# Mutations in a minibinder directed at a bacterial RNA 2',3'-cyclic phosphodiesterase

The target was a bacterial RNA 2',3'-cyclic phosphodiesterase. The site lay mainly on its strands and loops, where charged side chains were interspersed with nonpolar ones.

Target sequence: MKNESLKAARYFIAVKLSDEAKREIKNVFSPTSENLSGRIVPDAAMHITLKFLGELSAEKVESAKKIIIDAAAEFPPFHISLGKTGSFPAKKPKVLWAGFRKGRGELADLSKLISARALSDLGVAKDKKEFIPHITLCRLSDERVSKDFYSLRFVASFQAAKLFLIRSELHPAGAVYSDIFSCEFKKL

Starting binder, 64 residues: MSEETIKAVAKMLRQMQENGFYNDEQLRFLSQLVKASGNEELIREFKEYLREIMKEEEKLDRQQ

Predicted complex (target, then binder):
């Protein structure tokens, strides 16, 4: 029996963090993460999702690459600064995340452009709720986190320079991410 | 693996789906049992369960 029959794969478009930003998040979040029940996102898997695309045929994967090329051609690189923590929902939290002090507007503009193309080119519906840029840290199973989590602050800055198409596979041992394609933002 | 053992593994899978509680350890444990079963239907059901988990996680990240 092949191991591939035990996997599920889905695609998303994202901006990646610098290694420095990942280290800052790990160092600041580690004491809290030791007491959580659920699924903690590994440092290497941290990212800023702009649009979930779901399952895609090989043909639609090629269309998703074109969306990335076109979107990247319209935006210069931009500055991101990490900021406050948060959760979805704010009460009885299910997702714990890190937010931004700078770069939210650019991330929202990118997500809006990509979402319009995902609908027209791939048939992927727009999200009903407002896009809130974030970095997922943990998906809680028991809706419990120390109040100290909400006081955490991350101090790191980096330049967003590329858009990525990422394939996510949920293996029994955890999520596995593969970079399928990337494109640099335009130079000024 | 006997038919009775395969039924027990299928019951565990349905219980995890119904309870909605899972973590990486629980998924690894069930995966080992499903793989050891060699049962194609059970493997297909487990793959669908993984797909449902991924969709739910996306939904939470989108606040839907």

All structures and binding effects described here were computed, not measured, and may be mistaken.

In the starting model, the binder's third helix ran from target Leu6, past Leu170, to a region containing target Arg10, Phe52 and Arg139. Its second helix lay against target Pro172. Each trial introduced mutations into the best design so far, termed the baseline, and was compared with it.

## Trial 1: Leu50Phe/Leu60Asp

Leu50Phe/Leu60Asp scored far below the starting design and was discarded. In the third helix, Leu50 had rested on target Leu170, and Leu60 on target Lys94 and Val95. The variant could not be placed reliably on the target. Crowding by the phenyl ring or loss of nonpolar contact at position 60 could have been responsible.

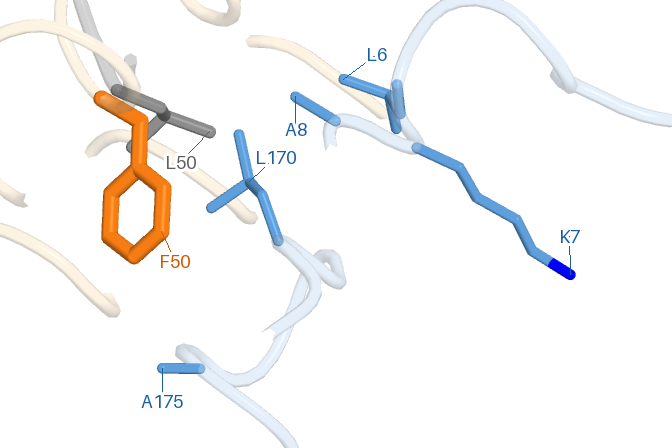
Leu50Phe near target Lys7 and Leu170, with the old side chain in gray, the new one in orange and target residues in blue. These views use one predicted model apiece and draw its polar contacts as dashes; the text goes by what most predictions agree on, which may be fewer bonds.

## Trial 2: Asp24Glu/Arg28Gln

Asp24Glu/Arg28Gln, in the second helix, was predicted to boost binding and became the baseline. Asp24 had formed a salt bridge with target Arg39, which Glu24 only grazed, while Gln28 settled against target Pro172 more fully than arginine had. Binder Tyr22 also gained a hydrogen bond to Arg39. Closer packing may have outweighed the lost salt bridge, although neither mutation was tested alone.

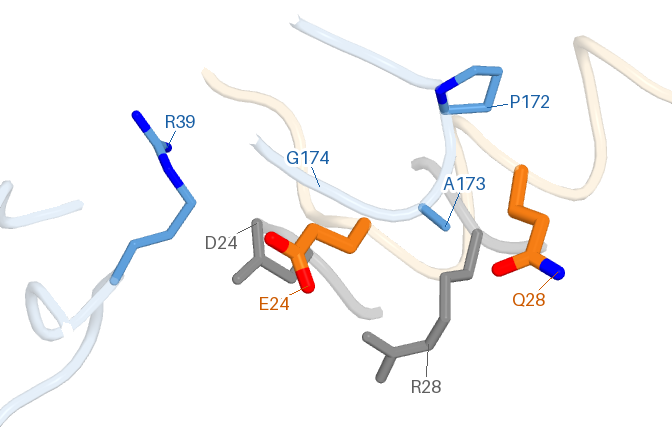
Asp24Glu/Arg28Gln with target Arg39, Pro172, Ala173 and Gly174.

## Trial 3: Glu24Ile/Gln63Tyr

With Glu24Ile/Gln63Tyr, predicted affinity was much lower, and the baseline stood. Glu24 had made only glancing contact, but Gln63, in the binder's tail, had lain against target Phe88 and Ile132 and hydrogen-bonded to the backbone of Glu130. Tyrosine may have been unable to reproduce that fit, but no dependable complex was obtained to show it.

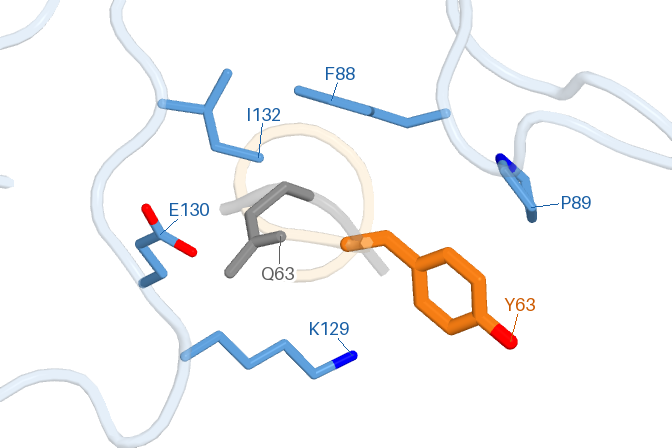
Gln63Tyr with target Phe88, Glu130 and Ile132.

## Trial 4: Phe21Tyr/Gln28Glu/Ile43Lys

Phe21Tyr/Gln28Glu/Ile43Lys scored about level with the baseline and was not adopted. Loop residue 21 loosened its contact with target Ser141, and Glu28 met target Ala173 as well as Pro172. In the third helix, Lys43 retained the contact with target Leu6, plausibly because the hydrocarbon portion of lysine can substitute for a nonpolar side chain.

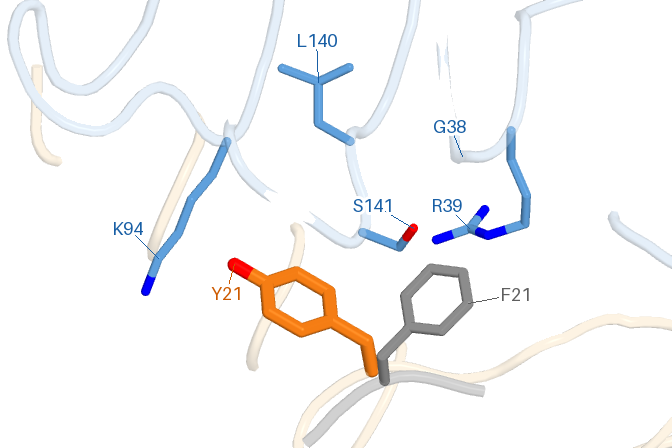
Phe21Tyr with target Arg39, Leu140 and Ser141.

## Trial 5: Glu58Tyr/Arg62Lys

Glu58Tyr/Arg62Lys was predicted to be severely damaging and was rejected. Both original residues, late in the third helix, had leaned on target Phe52, with Glu58 forming a salt bridge to target Arg10 and Arg62 to target Asp127. The variant's binding mode was uncertain. Exchanging a carboxylate for a bulky ring was the more drastic change, but its effect was not isolated.

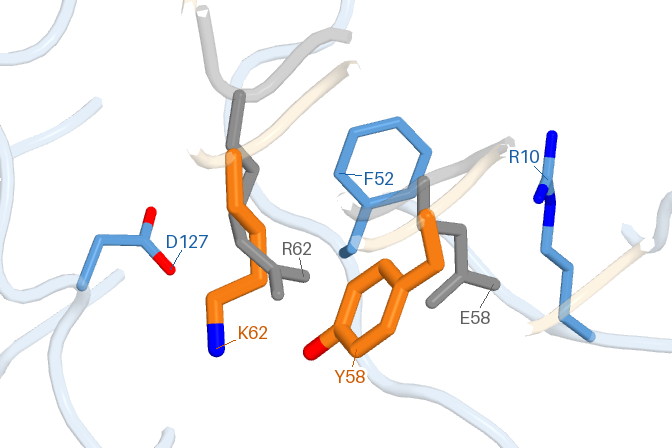
Glu58Tyr/Arg62Lys with target Arg10, Phe52 and Asp127.

## Trial 6: Arg62Gln

Arg62Gln was predicted to be tolerated, without a gain, so the baseline was unchanged. Glutamine stayed against target Phe52 and replaced the salt bridge to target Asp127 with a hydrogen bond. A positive charge therefore appeared dispensable here when a neutral donor could reach the same carboxylate.

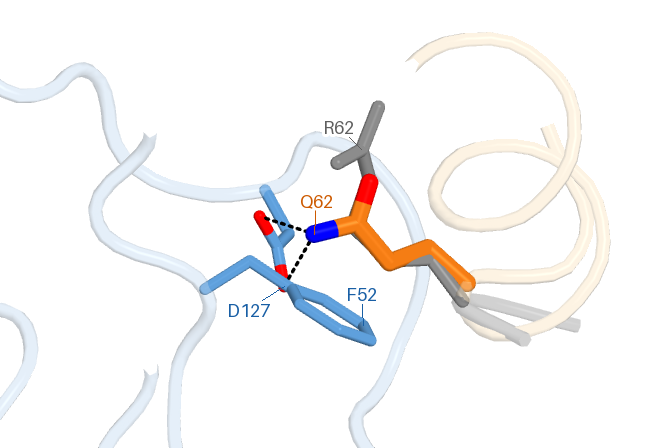
Arg62Gln with target Phe52 and Asp127.

## Trial 7: Ser31Ala/Ile43Val/Arg62Gln

Ser31Ala/Ile43Val/Arg62Gln was a better predicted binder, and all three mutations were carried forward. Ala31 remained against target Pro172 and Val43 against target Leu6, while Gln62 again hydrogen-bonded to target Asp127. Because Arg62Gln alone had been neutral, the gain probably involved the other mutations or the combination. Small nonpolar side chains suit proline and leucine surfaces, although the contact partners did not change.

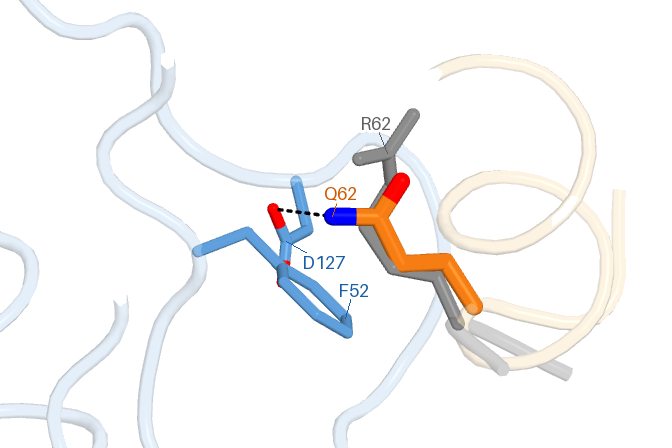
Arg62Gln beside target Phe52 and Asp127.

## Trial 8: Lys7Arg

Lys7Arg, in the binder's first helix, left predicted affinity essentially unchanged and was not kept. Neither side chain made lasting contact with the target, and the exchange preserved the positive charge.

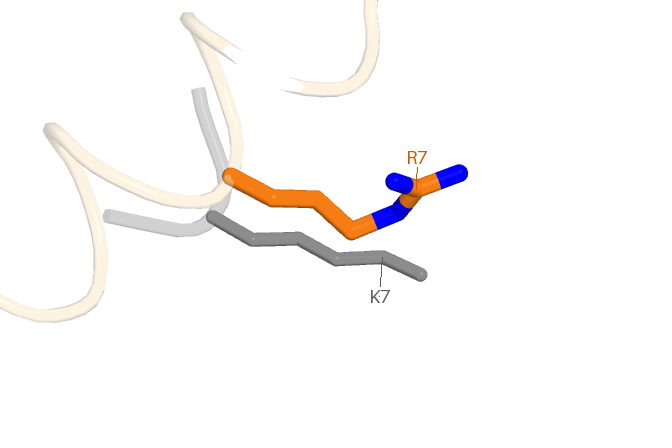
Binder mutation Lys7Arg, with no target residue near enough to draw.

## Trial 9: Gln28Tyr/Glu57Asp/Leu60Phe

Gln28Tyr/Glu57Asp/Leu60Phe was predicted to diminish binding sharply and was dropped. Tyr28 kept the contacts with target Pro172 and Ala173, and Asp57, in the third helix, kept the salt bridges to target Arg39 and Arg139. Phe60 still met target Lys94 but no longer Val95, and binder Leu50 parted from target Lys7. The ring at position 60 may have fitted poorly, but these modest differences did not account for so large a decline.

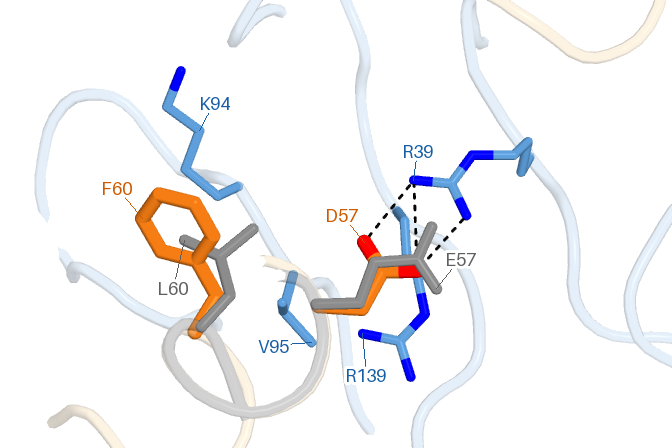
Glu57Asp/Leu60Phe with target Arg39, Lys94, Val95 and Arg139.

## Trial 10: Phe21Tyr/Lys35Ile/Glu40Lys

Phe21Tyr/Lys35Ile/Glu40Lys scored on a par with the baseline, which was retained. Tyr21 touched target Ser141 as phenylalanine had. Position 35, in the second helix, exchanged target Asn3 for Leu6, a natural partner for isoleucine. The charge reversal at position 40, in the third helix, involved no persistent contact.

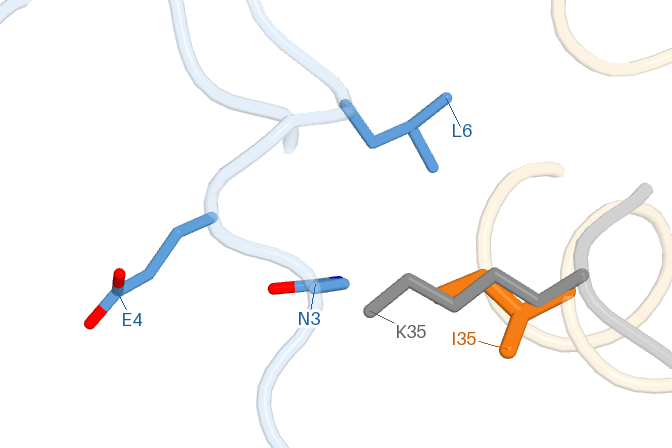
Lys35Ile with target Asn3, Glu4 and Leu6.

## Trial 11: Val9Leu/Ala10Ile/Phe21Tyr

Predicted affinity was higher for Val9Leu/Ala10Ile/Phe21Tyr, which became the baseline. Binder positions 9 and 10, in the first helix, stayed out of the interface, and Tyr21 remained on target Ser141. Neighboring binder Tyr22 gained contact with target Leu170. Phe21Tyr had already appeared in two neutral trials, so the larger nonpolar residues may have helped by adjusting the binder's own packing, though no variant isolated them.

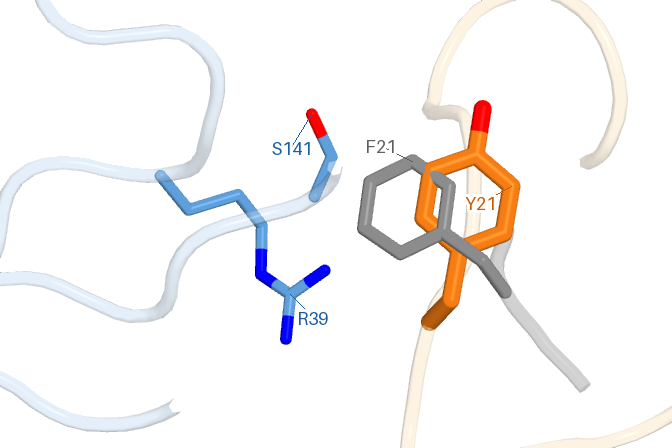
Phe21Tyr with target Arg39 and Ser141.

## Trial 12: Ile53Glu

Ile53Glu was a far poorer predicted binder and was set aside. Ile53, in the third helix, had been seated against target Leu170, and the variant had no well-defined position on the target. A carboxylate there would presumably have lost both the hydrophobic contact and part of its hydration.

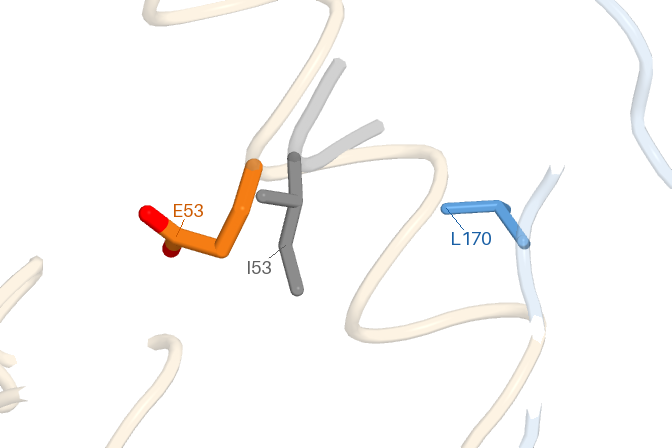
Ile53Glu with target Leu170.

## Trial 13: Arg44Glu

Arg44Glu was predicted to be advantageous and entered the baseline. Neither residue at this third-helix position engaged the target consistently, so contacts did not explain the gain. A more negative binder may have better complemented the site's many basic residues, or the mutation may have altered charge interactions within the binder.

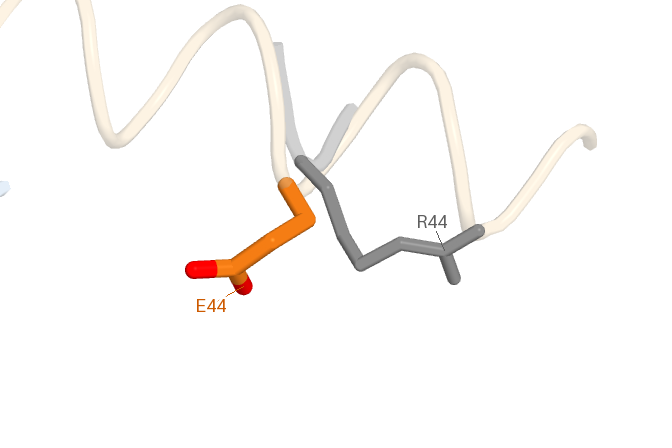
Arg44Glu, with no target residue within drawing distance.

## Trial 14: Tyr21Asp/Glu58Met

Tyr21Asp/Glu58Met scored below the baseline and was not retained. Asp21 traded contact with target Ser141 for a salt bridge to target Arg39. Met58 stayed on target Phe52 but lost glutamate's salt bridge to target Arg10, and binder Glu57 lost its bridge to target Arg139. Together with trial 5, this suggested a preference for an acidic residue at position 58, although both trials included another mutation.

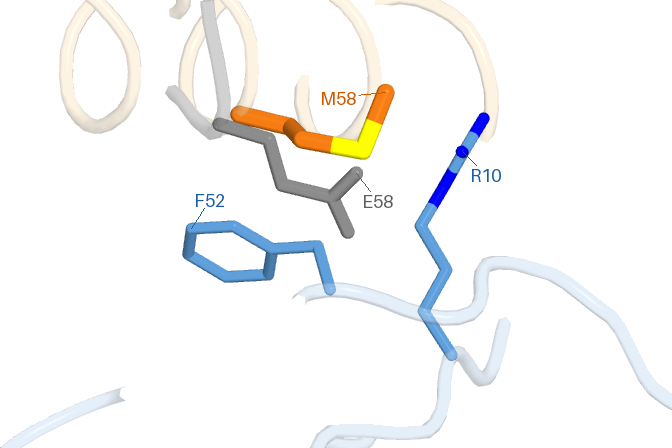
Glu58Met with target Arg10 and Phe52.

## Trial 15: Lys35Gln/Lys47Thr/Leu50Val

Lys35Gln/Lys47Thr/Leu50Val had much lower predicted affinity and was discarded. Lys35 had contacted target Leu6, Lys47 had only skimmed the target's N-terminal segment, and Leu50 had lain against target Lys7 and Leu170. No credible bound arrangement emerged. Valine may have been too short, and two β-branched residues may have destabilized the third helix.

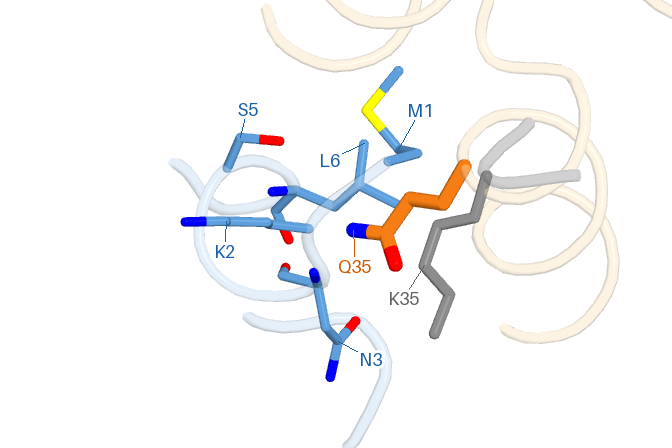
Lys35Gln, superimposed on the earlier design's pose, with target Asn3, Ser5 and Leu6.

## Trial 16: Leu27Ala/Lys55Asn/Leu60Val

Leu27Ala/Lys55Asn/Leu60Val was predicted to be highly damaging, and the baseline held. Ala27 still met target Pro172, Val60 reached target Phe88 in addition to Lys94 and Val95, and Asn55 replaced a like-charge approach to target Arg10 with a hydrogen bond. Elsewhere, however, binder Asn19, Gly20 and Met54 lost interactions with target Lys94, Arg39 and Glu169, respectively. The smaller side chains may have altered how the binder sat, despite locally reasonable chemistry.

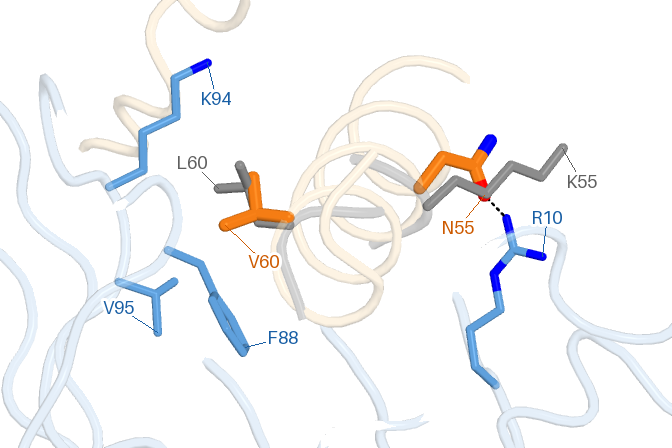
Lys55Asn/Leu60Val with target Arg10, Phe88, Lys94 and Val95.

## Trial 17: Met54Tyr

Met54Tyr scored far below the baseline and was rejected. Met54, in the third helix, had nestled against target strand residues Ala8 to Arg10 and Ser168 to Leu170. The variant yielded no trustworthy complex, suggesting that a rigid ring with a polar tip could not occupy the space filled by flexible, nonpolar methionine.

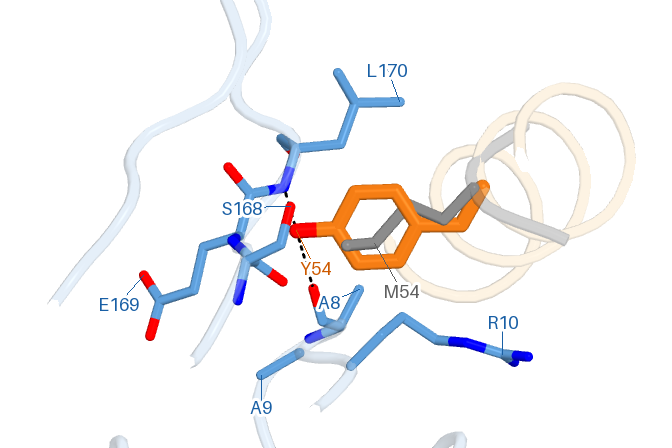
Met54Tyr with target Ala8 to Arg10 and Ser168 to Leu170.

## Trial 18: Met54Arg

Met54Arg was predicted to diminish binding greatly and was not adopted. The binder shifted, and Arg54 kept only target Leu170 among methionine's partners, hydrogen-bonding to the backbone of target Pro172 and approaching the like charge of target Arg39. Binder Gly20 and Tyr22 lost their interactions with Arg39. As with tyrosine, a larger and more polar side chain seemed unsuited to this position.

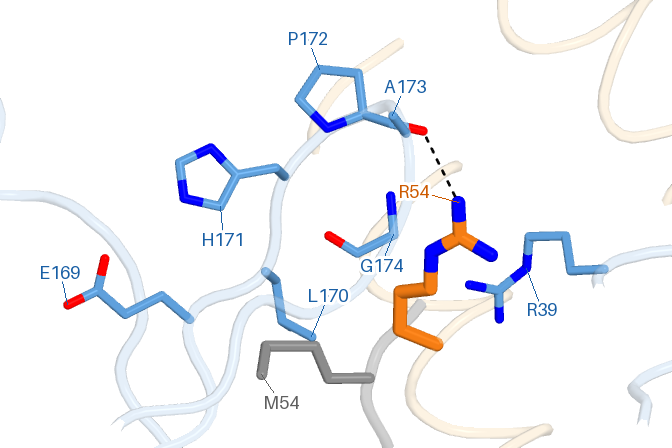
Met54Arg with target Arg39, Leu170 and Pro172.

## The final design

The best design came from trial 13 and scored far above the start. It carried Val9Leu/Ala10Ile/Phe21Tyr/Asp24Glu/Arg28Gln/Ser31Ala/Ile43Val/Arg44Glu/Arg62Gln, and its interface was predicted with confidence.

Final sequence: MSEETIKALIKMLRQMQENGYYNEEQLQFLAQLVKASGNEELVEEFKEYLREIMKEEEKLDQQQ

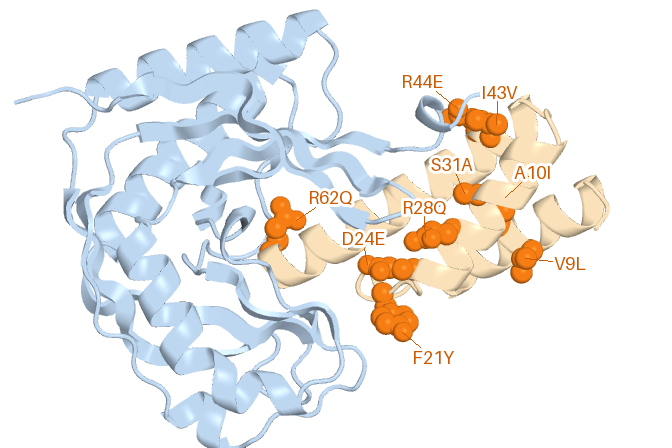
The final complex, with the target in pale blue, the binder in pale orange and side chains that differ from the start as orange spheres.

## What the predictions favored

The predictions favored a nonpolar center on the binder's third helix, with Leu50 and Ile53 on target Leu170 and Met54 against the adjoining strands. Beyond it lay acidic binder residues, with Glu57 paired to target Arg39 and Arg139, Glu58 to Arg10, and the unmutated Asp61 to Arg139. Binder Leu60 covered target Lys94 and Val95, position 62 accepted arginine or glutamine opposite target Asp127, and Gln63 bonded to the target backbone.

Gains arose at the margins or away from the interface. The favored combination placed Gln28 and Ala31 on target Pro172 and Val43 on target Leu6, with larger nonpolar residues at binder positions 9 and 10 and glutamate at 44.

The clearest changes to avoid were a negative charge at binder position 53 and a bulky polar or charged residue at 54. Every variant that replaced Leu50, Glu58 or Leu60 was also a poorer predicted binder, though always in combination with other mutations. Overall, the predictions favored preserving the size and chemistry of these third-helix side chains while refining their surroundings.